Engineer: The target is a bacterial BlaI/MecI/CopY family transcriptional regulator.

Target sequence: MNTKSSTHPELTETELEVMKTLWSQGESSAREAHERLAHRLGWAYTTSRTTLDRMVDKGLVERRSSHGLYLYDAAVSRPVGLAGLVQRLAGRVLEVEASRVVSLFTEGLELSAEEVAELEALIEESEP

Starting nanobody, numbered sequentially along the chain: EVQLVESGGGLVQAGGSLRLSCVASGITYASLLMAWYRQPPGNERDWVATILGGATDYADSVKGRFTVSRDNAKNTLYLQMNSLEPEDTATYYCWDFTYEIWGQGTLVTVSS

Predicted structure:
Amino acid sequence: MNTKSSTHPELTETELEVMKTLWSQGESSAREAHERLAHRLGWAYTTSRTTLDRMVDKGLVERRSSHGLYLYDAAVSRPVGLAGLVQRLAGRVLEVEASRVVSLFTEGLELSAEEVAELEALIEESEP
Amino acid sequence: EVQLVESGGGLVQAGGSLRLSCVASGITYASLLMAWYRQPPGNERDWVATILGGATDYADSVKGRFTVSRDNAKNTLYLQMNSLEPEDTATYYCWDFTYEIWGQGTLVTVSS
Repeated sequence: MNTKSSTHPELTETELEVMKTLWSQGESSAREAHERLAHRLGWAYTTSRTTLDRMVDKGLVERRSSHGLYLYDAAVSRPVGLAGLVQRLAGRVLEVEASRVVSLFTEGLELSAEEVAELEALIEESEP
Repeated sequence: EVQLVESGGGLVQAGGSLRLSCVASGITYASLLMAWYRQPPGNERDWVATILGGATDYADSVKGRFTVSRDNAKNTLYLQMNSLEPEDTATYYCWDFTYEIWGQGTLVTVSS
């Protein structure tokens, strides 16, 4: 194999909003996540719950039971979740250096210095 | 169907200003990332500016002169172009990351 299959998920914009909610709030019930998603996306509760469960099936979200409720948490870190988006933007769409796109994401999503370093490392590892 | 329509291009003298608009229709929520590109006559399309959330970035050739902004309530992306020079002459396109679509373009001509 000349190139590795992508080890970085490519989040849809909708999936990114869900992941942003979990990265910001931490582990959440479907109801707790829904409160943010309803505000941001206008979703009904059933849409939020169904989407969370689909993302569990995709490996983007983990689910566990606690006291009769399901709790959801991000299964990937922000750098891992963003790496595929950064590469798509830099190499295929904007045709600018990945570092430029990382800078944009850093400011737009308020990434920490540690997160930036991890994202940059992931981008470098994925380059052919 | 999602569509992008640019407007606001025209003929302007060097040193002048123009404001371009890109109206997005058919979307159900504001896109995370949009960008402006330009294609000078006889040349390749070049990146100009990007907006992601509240963060912006610019090509070196336009930094300080151009400002990208967005009105999510109107689903409209803007490019304010100041201190225009003949080298800014191009067809300007907007682009949406989520739908991976381009607008039709709007021509800007800067005369000396």

Analyst: The structures and binding effects here may be plausible, but all are computed and none measured.

Engineer: I'm worried that Asp57Asn in the binder might wreck binding. Should I be?

Analyst: Yes, binding is predicted to worsen sharply. Asp57, in CDR2, lies against the target's Arg100 and forms a salt bridge with it. The variant has no reliable pose. Asparagine is nearly the same size but neutral, which suggests that the negative charge matters. The starting design remains the reference.

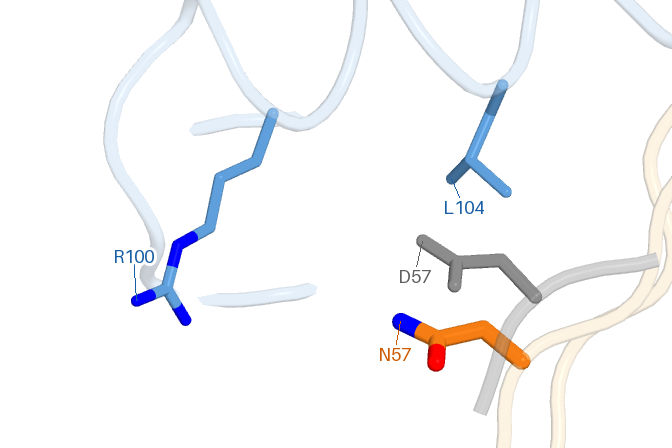
Asp57Asn near the target's Arg100 and Leu104, with the old side chain gray, the new one orange and target residues blue. Throughout, dashed lines are the polar contacts of just the one model drawn; the text goes by what most predictions agree on, which may be fewer bonds.

Engineer: Should the Leu32Pro variant be considered a downgrade from the reference?

Analyst: Yes, a predicted downgrade. Leu32, in CDR1, touches the target's Glu13 and hydrogen-bonds to it through the backbone. With proline, the binder cannot be placed with confidence. Its ring restricts the backbone and removes the amide hydrogen, so it may distort this part of the loop.

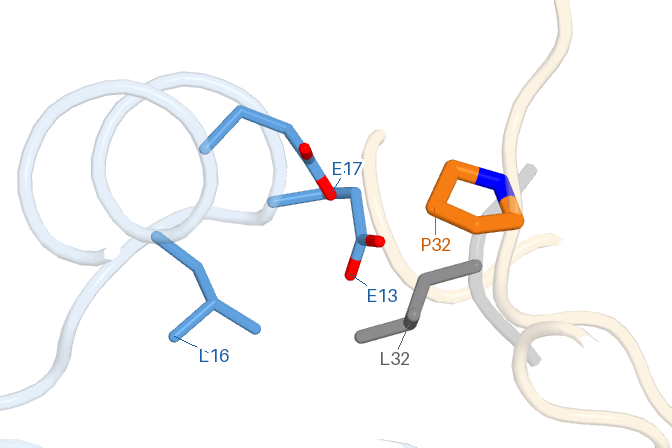
Leu32Pro with the target's Glu13, Leu16 and Glu17.

Engineer: Does Leu33Gly + Thr56Val + Asp57Tyr reduce the binder's affinity?

Analyst: Yes, predicted affinity falls steeply, and no dependable pose emerges. In the reference, Leu33 only grazes the target's Leu89 and Leu104, and Thr56 grazes that same Leu104. Losing the Asp57 salt bridge again is the obvious suspect, although glycine could also loosen CDR1.

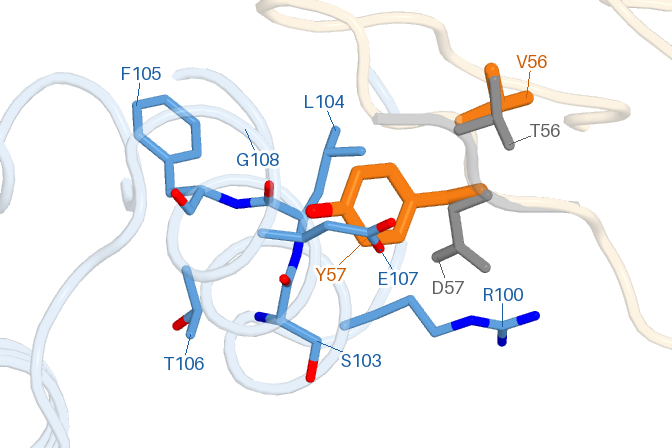
Asp57Tyr and Thr56Val, with the variant laid onto the earlier design's pose, beside target residues including Arg100, Leu104 and Glu107.

Engineer: Does Phe97Asp push affinity up or down?

Analyst: Down, in the prediction. Phe97, in CDR3, rests against the target's Leu85, Arg88 and Leu89. Aspartate might seem a good partner for the arginine, but the variant's placement is uncertain. Putting a small, charged group beside leucines probably costs more than any salt bridge could return.

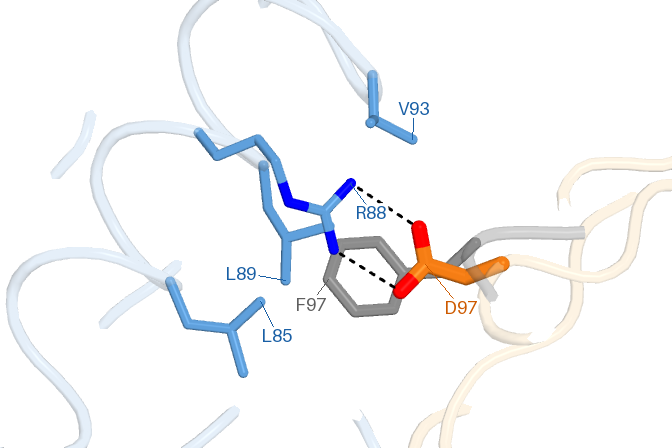
Phe97Asp with the target's Leu85, Arg88, Leu89 and Val93.

Engineer: Good or bad for binding: Leu32Phe?

Analyst: Good, as modelled. Position 32 gives up its contacts with the target's Glu13, and the ring settles against the target's Leu16 and Leu109. Elsewhere, the binder's Asp57 fits less closely against the target's Arg100 but keeps the salt bridge. The larger side chain appears to reach a hydrophobic patch that leucine misses. This variant becomes the reference.

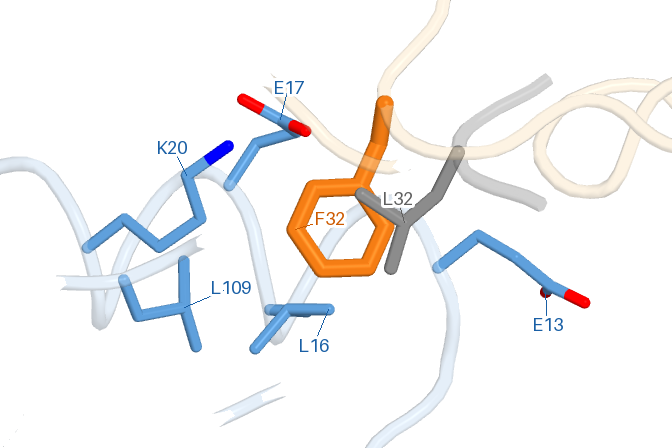
Leu32Phe with the target's Glu13, Leu16, Lys20 and Leu109.

Engineer: Is the interaction likely to be reinforced by Tyr29Met + Phe32Tyr + Trp95Asp?

Analyst: No, it is predicted to be badly undermined, with no trustworthy pose. In the reference, Tyr29 meets the target's Leu41, Phe32 its Leu16 and Leu109, and Trp95 its Val93. All of those partners are nonpolar. Replacing the CDR3 tryptophan with a charge looks the harshest change, but its effect cannot be separated from the others.

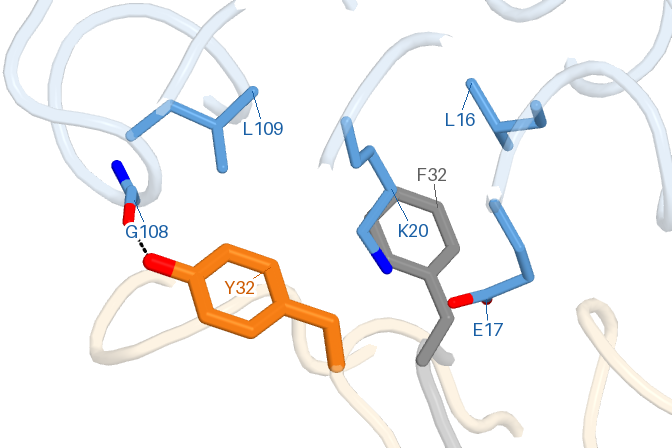
Phe32Tyr with the target's Leu16, Lys20 and Leu109.

Engineer: Should I worry that Ala30Pro + Phe32Leu + Asp57Ala might wreck binding?

Analyst: Yes, it is expected to be much worse, and the model finds no convincing arrangement. Ala30 has no stable contact to lose. The other substitutions, however, undo the helpful ring at position 32 and remove the salt bridge to the target's Arg100. Those losses could be enough, so this says little about the proline.

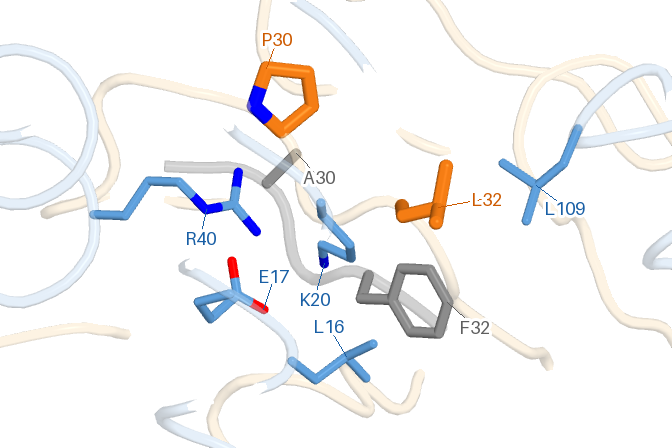
Phe32Leu and Ala30Pro with the target's Leu16, Lys20, Arg40 and Leu109.

Engineer: Is Thr98Phe + Tyr99Trp a downgrade from the reference?

Analyst: No, a predicted upgrade, and it becomes the reference. In CDR3, Thr98 only brushes the target's Glu13, whereas Phe98 nestles among its Thr12, Glu13, Leu16 and Leu85. Tyr99 has no lasting contact, and Trp99 just reaches that glutamate. The new packing at position 98 is the likelier source of the gain, though the substitutions come together.

The rest of the interface adjusts too. The binder's Phe32 and Phe97 gain backbone hydrogen bonds to the target's Glu13 and Arg88, respectively, and its Leu33 meets the target's Leu89. Meanwhile, its Trp47 and Leu52 draw away from the target's Val96 and Leu109.

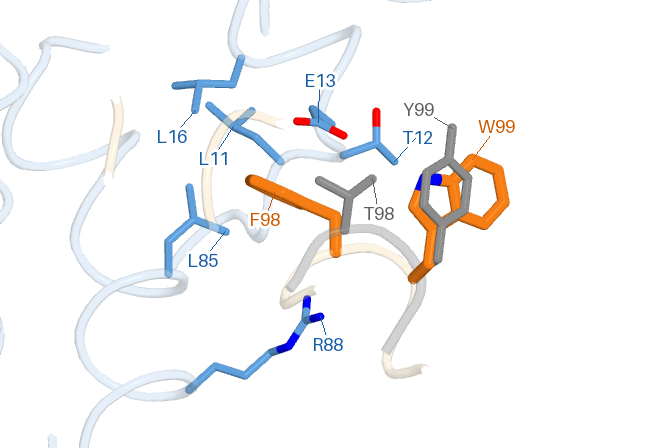
Thr98Phe and Tyr99Trp, with the old binder laid onto the new pose, beside the target's Thr12, Glu13, Leu16 and Leu85.

Engineer: Does Asp57Gln + Ala59Gln reduce affinity?

Analyst: Yes, computed affinity decreases. Gln57 leans on the target's Leu104 instead of pairing with its Arg100, and Gln59 loses alanine's faint contact with that arginine. The binder's Trp47 and Tyr58 also let go of it, and Thr50 leaves the target's Leu104, while Tyr37 gains packing against the target's Val93. The aspartate seems to hold a wider network in place around the arginine.

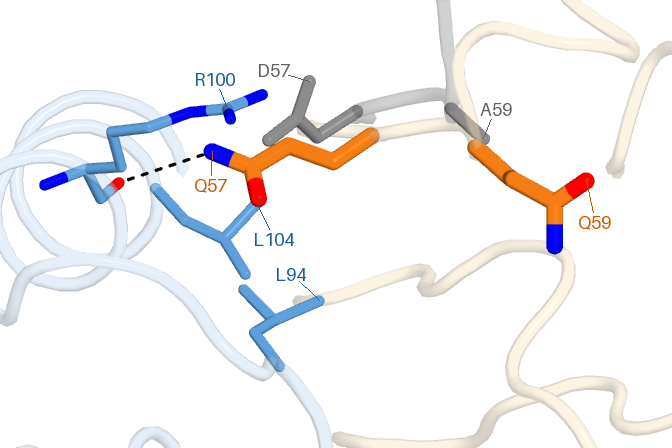
Asp57Gln and Ala59Gln with the target's Leu94, Arg100 and Leu104.

Engineer: Which way does Tyr29Phe + Leu33Ile + Thr50Ile push affinity, up or down?

Analyst: Up, according to the model. Phe29 keeps tyrosine's contacts with the target's Glu13 and Leu41, and trades its Thr14 for Arg40. Position 33 goes from resting on the target's Leu89 to skimming its Phe105. In CDR2, Thr50 contacts only the target's Leu104, while Ile50 also reaches its Leu89 and Leu94. The binder's Asp60 regains a salt bridge with the target's Arg100.

Exchanging a hydroxyl for hydrocarbon among leucines makes chemical sense, but Ile50 cannot take sole credit. All three substitutions enter the reference.

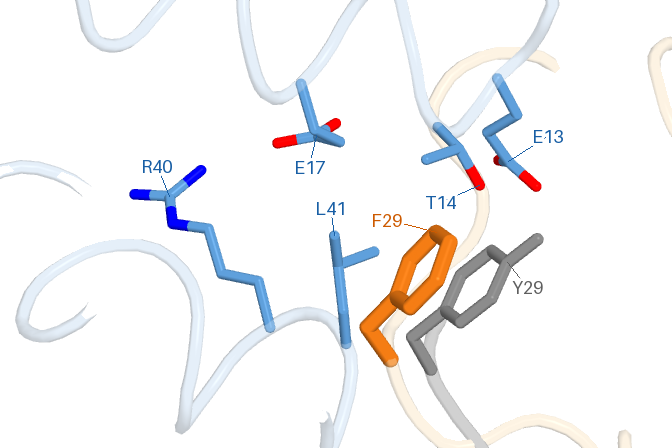
Tyr29Phe with the target's Glu13, Thr14, Arg40 and Leu41.

Engineer: Is Thr28Lys + Ala30Pro + Asp96Gly good or bad for binding?

Analyst: Good, by prediction, and this is the new reference. Thr28 hydrogen-bonds to the backbone of the target's Leu41, which Lys28 merely brushes. Pro30 loses alanine's slight touch on the target's Glu13. Asp96 sits close to that same glutamate, while Gly96 has no steady contact.

No new contact explains the gain. Relieving repulsion between negative charges is a reasonable inference, and proline may also steady CDR1.

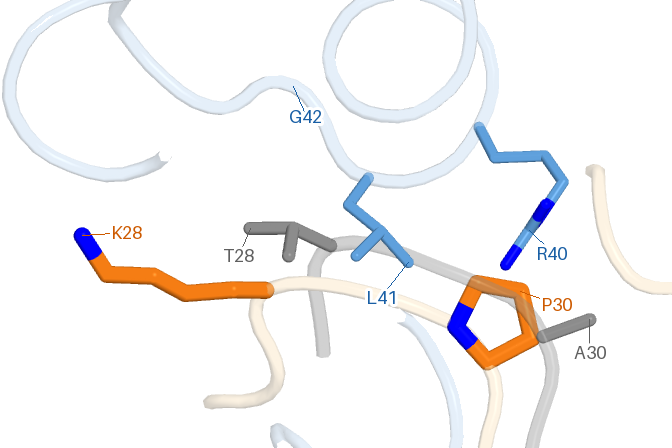
Thr28Lys and Ala30Pro with the target's Arg40, Leu41 and Gly42.

Engineer: Is Ile50Gln + Ala55Trp + Tyr58Phe likely to reinforce the interaction?

Analyst: No, the prediction is far weaker binding, without a credible pose. Glutamine puts a polar amide where Ile50 meets the target's leucines. Tryptophan may be too bulky where Ala55 sits against the target's Glu107. Tyr58 bonds to the target's Arg100 through its backbone, which phenylalanine could in principle still do, so the other substitutions are stronger suspects.

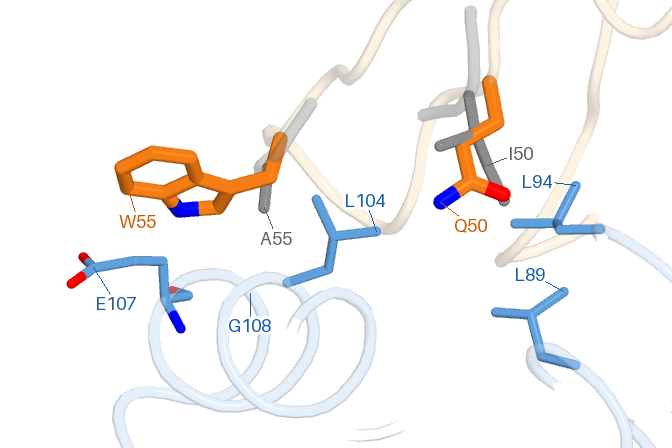
Ile50Gln and Ala55Trp with the target's Leu89, Leu94, Leu104 and Glu107.

Engineer: I'm worried about what Phe29Asp + Phe32Tyr + Thr56Val might do to binding. Should I be?

Analyst: Yes, modelled binding worsens. Phe29 lies against the target's Glu13 and Leu41, but Asp29 only skims its Leu41 and Trp43. Tyr32 keeps the backbone bond to the target's Glu13 and the packing on its Leu16 and Lys20, yet loses Leu109. Val56, like threonine, hardly touches the target's Leu104. Reduced hydrophobic contact in CDR1 is the likely cost.

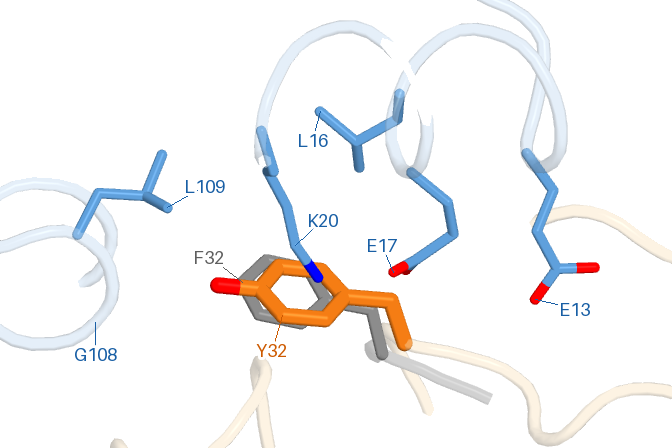
Phe32Tyr with the target's Glu13, Leu16, Lys20 and Leu109.

Engineer: Would Ile50Leu + Asp57Asn + Glu100Asn count as a downgrade?

Analyst: Yes, a large predicted downgrade. Leu50 keeps the target's Leu89 and Leu104 but misses its Leu94. Asn57 touches that Leu104 and has a hydrogen bond to the target's Arg100 in place of the salt bridge. The binder's Glu100 pairs with the target's Arg88, whereas Asn100 hydrogen-bonds to its Arg92.

The binder also loses the Asp60 salt bridge, Trp47's hydrogen bond to the backbone of the target's Leu94, and Trp99's to its Glu13. Neutral amides appear to be poor replacements for acids facing these arginines.

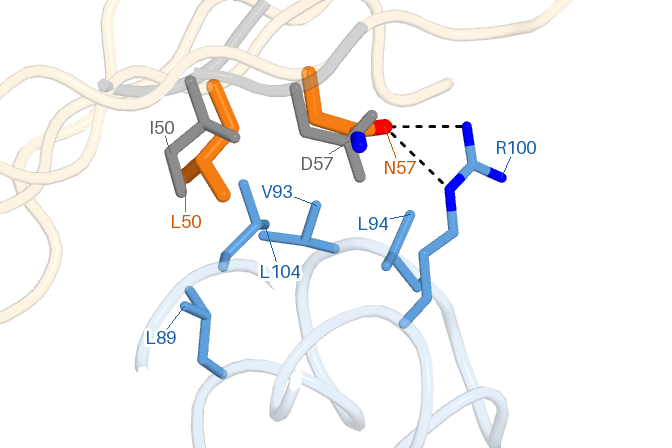
Ile50Leu and Asp57Asn with the target's Leu89, Leu94, Arg100 and Leu104.

Engineer: Does Phe98Asn reduce affinity for the target?

Analyst: Yes, affinity is expected to decrease. Asn98 holds none of the ring's contacts with the target's Thr12, Glu13, Leu16 and Leu85. The binder's Phe29 also slips off the target's Glu13, and Ile50 off its Leu89. This single substitution shows that Phe98 contributes in its own right, probably by filling space that a small polar group cannot.

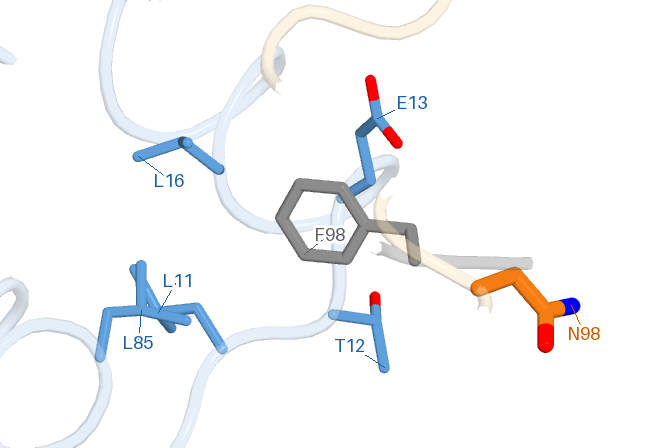
Phe98Asn with the target's Thr12, Glu13, Leu16 and Leu85.

Engineer: Does Leu52Phe + Trp99Tyr move affinity up or down?

Analyst: Far down, in the prediction. Leu52, in CDR2, contacts the target's Leu104 and Phe105, and Phe52 adds its Gly108 and Leu109. Trp99 hydrogen-bonds to the target's Glu13, which Tyr99 scarcely reaches. That lost bond may matter, or the larger ring at position 52 may fit awkwardly, but the contacts do not explain so large a drop.

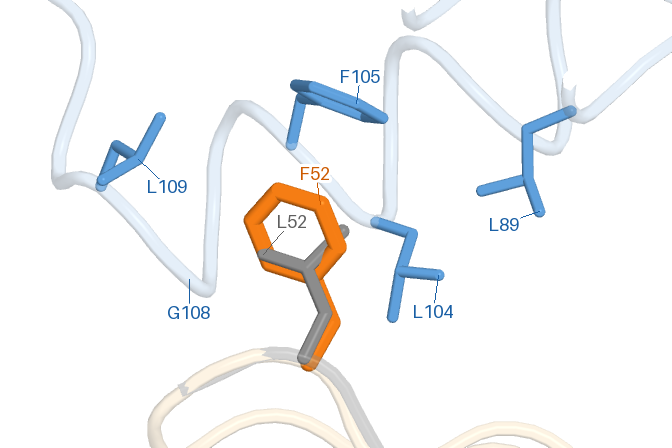
Leu52Phe with the target's Leu104, Phe105, Gly108 and Leu109.

Engineer: Good or bad for binding: Phe29Tyr + Phe32Gly + Ala59Arg?

Analyst: Bad, as computed. Tyr29 keeps the target's Leu41 but loses its Glu13. Gly32 retains just a trace of contact with that glutamate, giving up the backbone bond and the target's Leu16, Lys20 and Leu109. Arg59 loses alanine's light touch on the target's Arg100. The binder's Ser31 also loses a hydrogen bond to the target's Glu13, though Leu52 gains contact with its Gly108 and Leu109. Removing the ring at position 32 is probably the main cost.

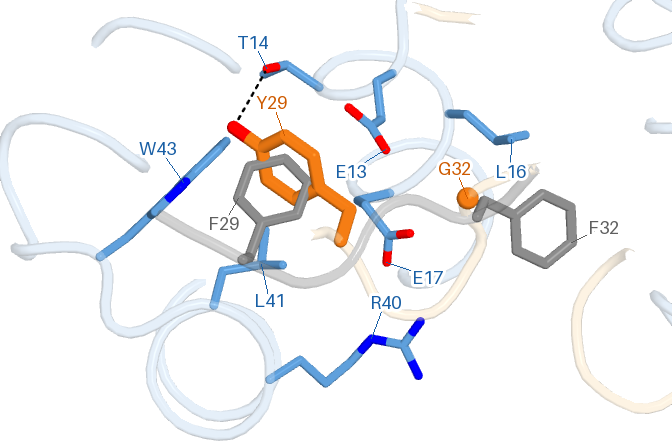
Phe29Tyr and Phe32Gly with the target's Glu13, Leu16 and Leu41.

Engineer: Which design comes out best overall?

Analyst: The current reference, carrying Thr28Lys + Tyr29Phe + Ala30Pro + Leu32Phe + Leu33Ile + Thr50Ile + Asp96Gly + Thr98Phe + Tyr99Trp. It is predicted to bind far better than the starting design, with a confidently modelled interface.

Its sequence is: EVQLVESGGGLVQAGGSLRLSCVASGIKFPSFIMAWYRQPPGNERDWVAIILGGATDYADSVKGRFTVSRDNAKNTLYLQMNSLEPEDTATYYCWGFFWEIWGQGTLVTVSS

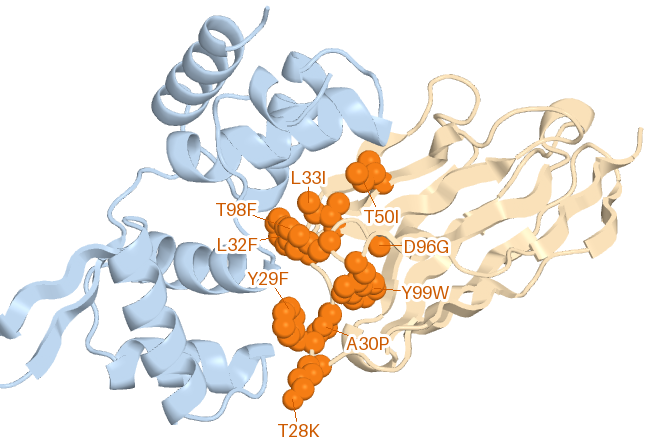
The whole final complex, with the target pale blue, the binder pale orange and the side chains that differ from the start as orange spheres.

Engineer: So what does this target want from a binder?

Analyst: The predictions favor hydrophobic side chains against its leucine-rich helices. Single substitutions support phenylalanine at binder positions 32, 97 and 98, covering the target's Leu16, Leu85, Leu89 and Leu109. Combined substitutions point less firmly to Phe29, Ile50, Leu52 and Trp95. The framework contributes too, with Tyr37 and Trp47 bonding to the backbone of the target's Val93 and Leu94.

They also favor acids opposite the target's arginines. Asp57 is the clearest case, since every variant replacing it fares worse. It shares the target's Arg100 with Asp60, while the binder's Glu100 pairs with the target's Arg88. Near the target's Glu13, the favored design has hydrogen-bonding partners, Ser31 and Trp99, and no acid at position 96.

The changes to avoid, on these predictions, are neutralizing Asp57, putting proline at position 32, and replacing the interface's hydrophobic side chains with small or polar ones. Extra bulk looks useful at positions 32 and 98, but the variants enlarging positions 52 and 55 give it no support there.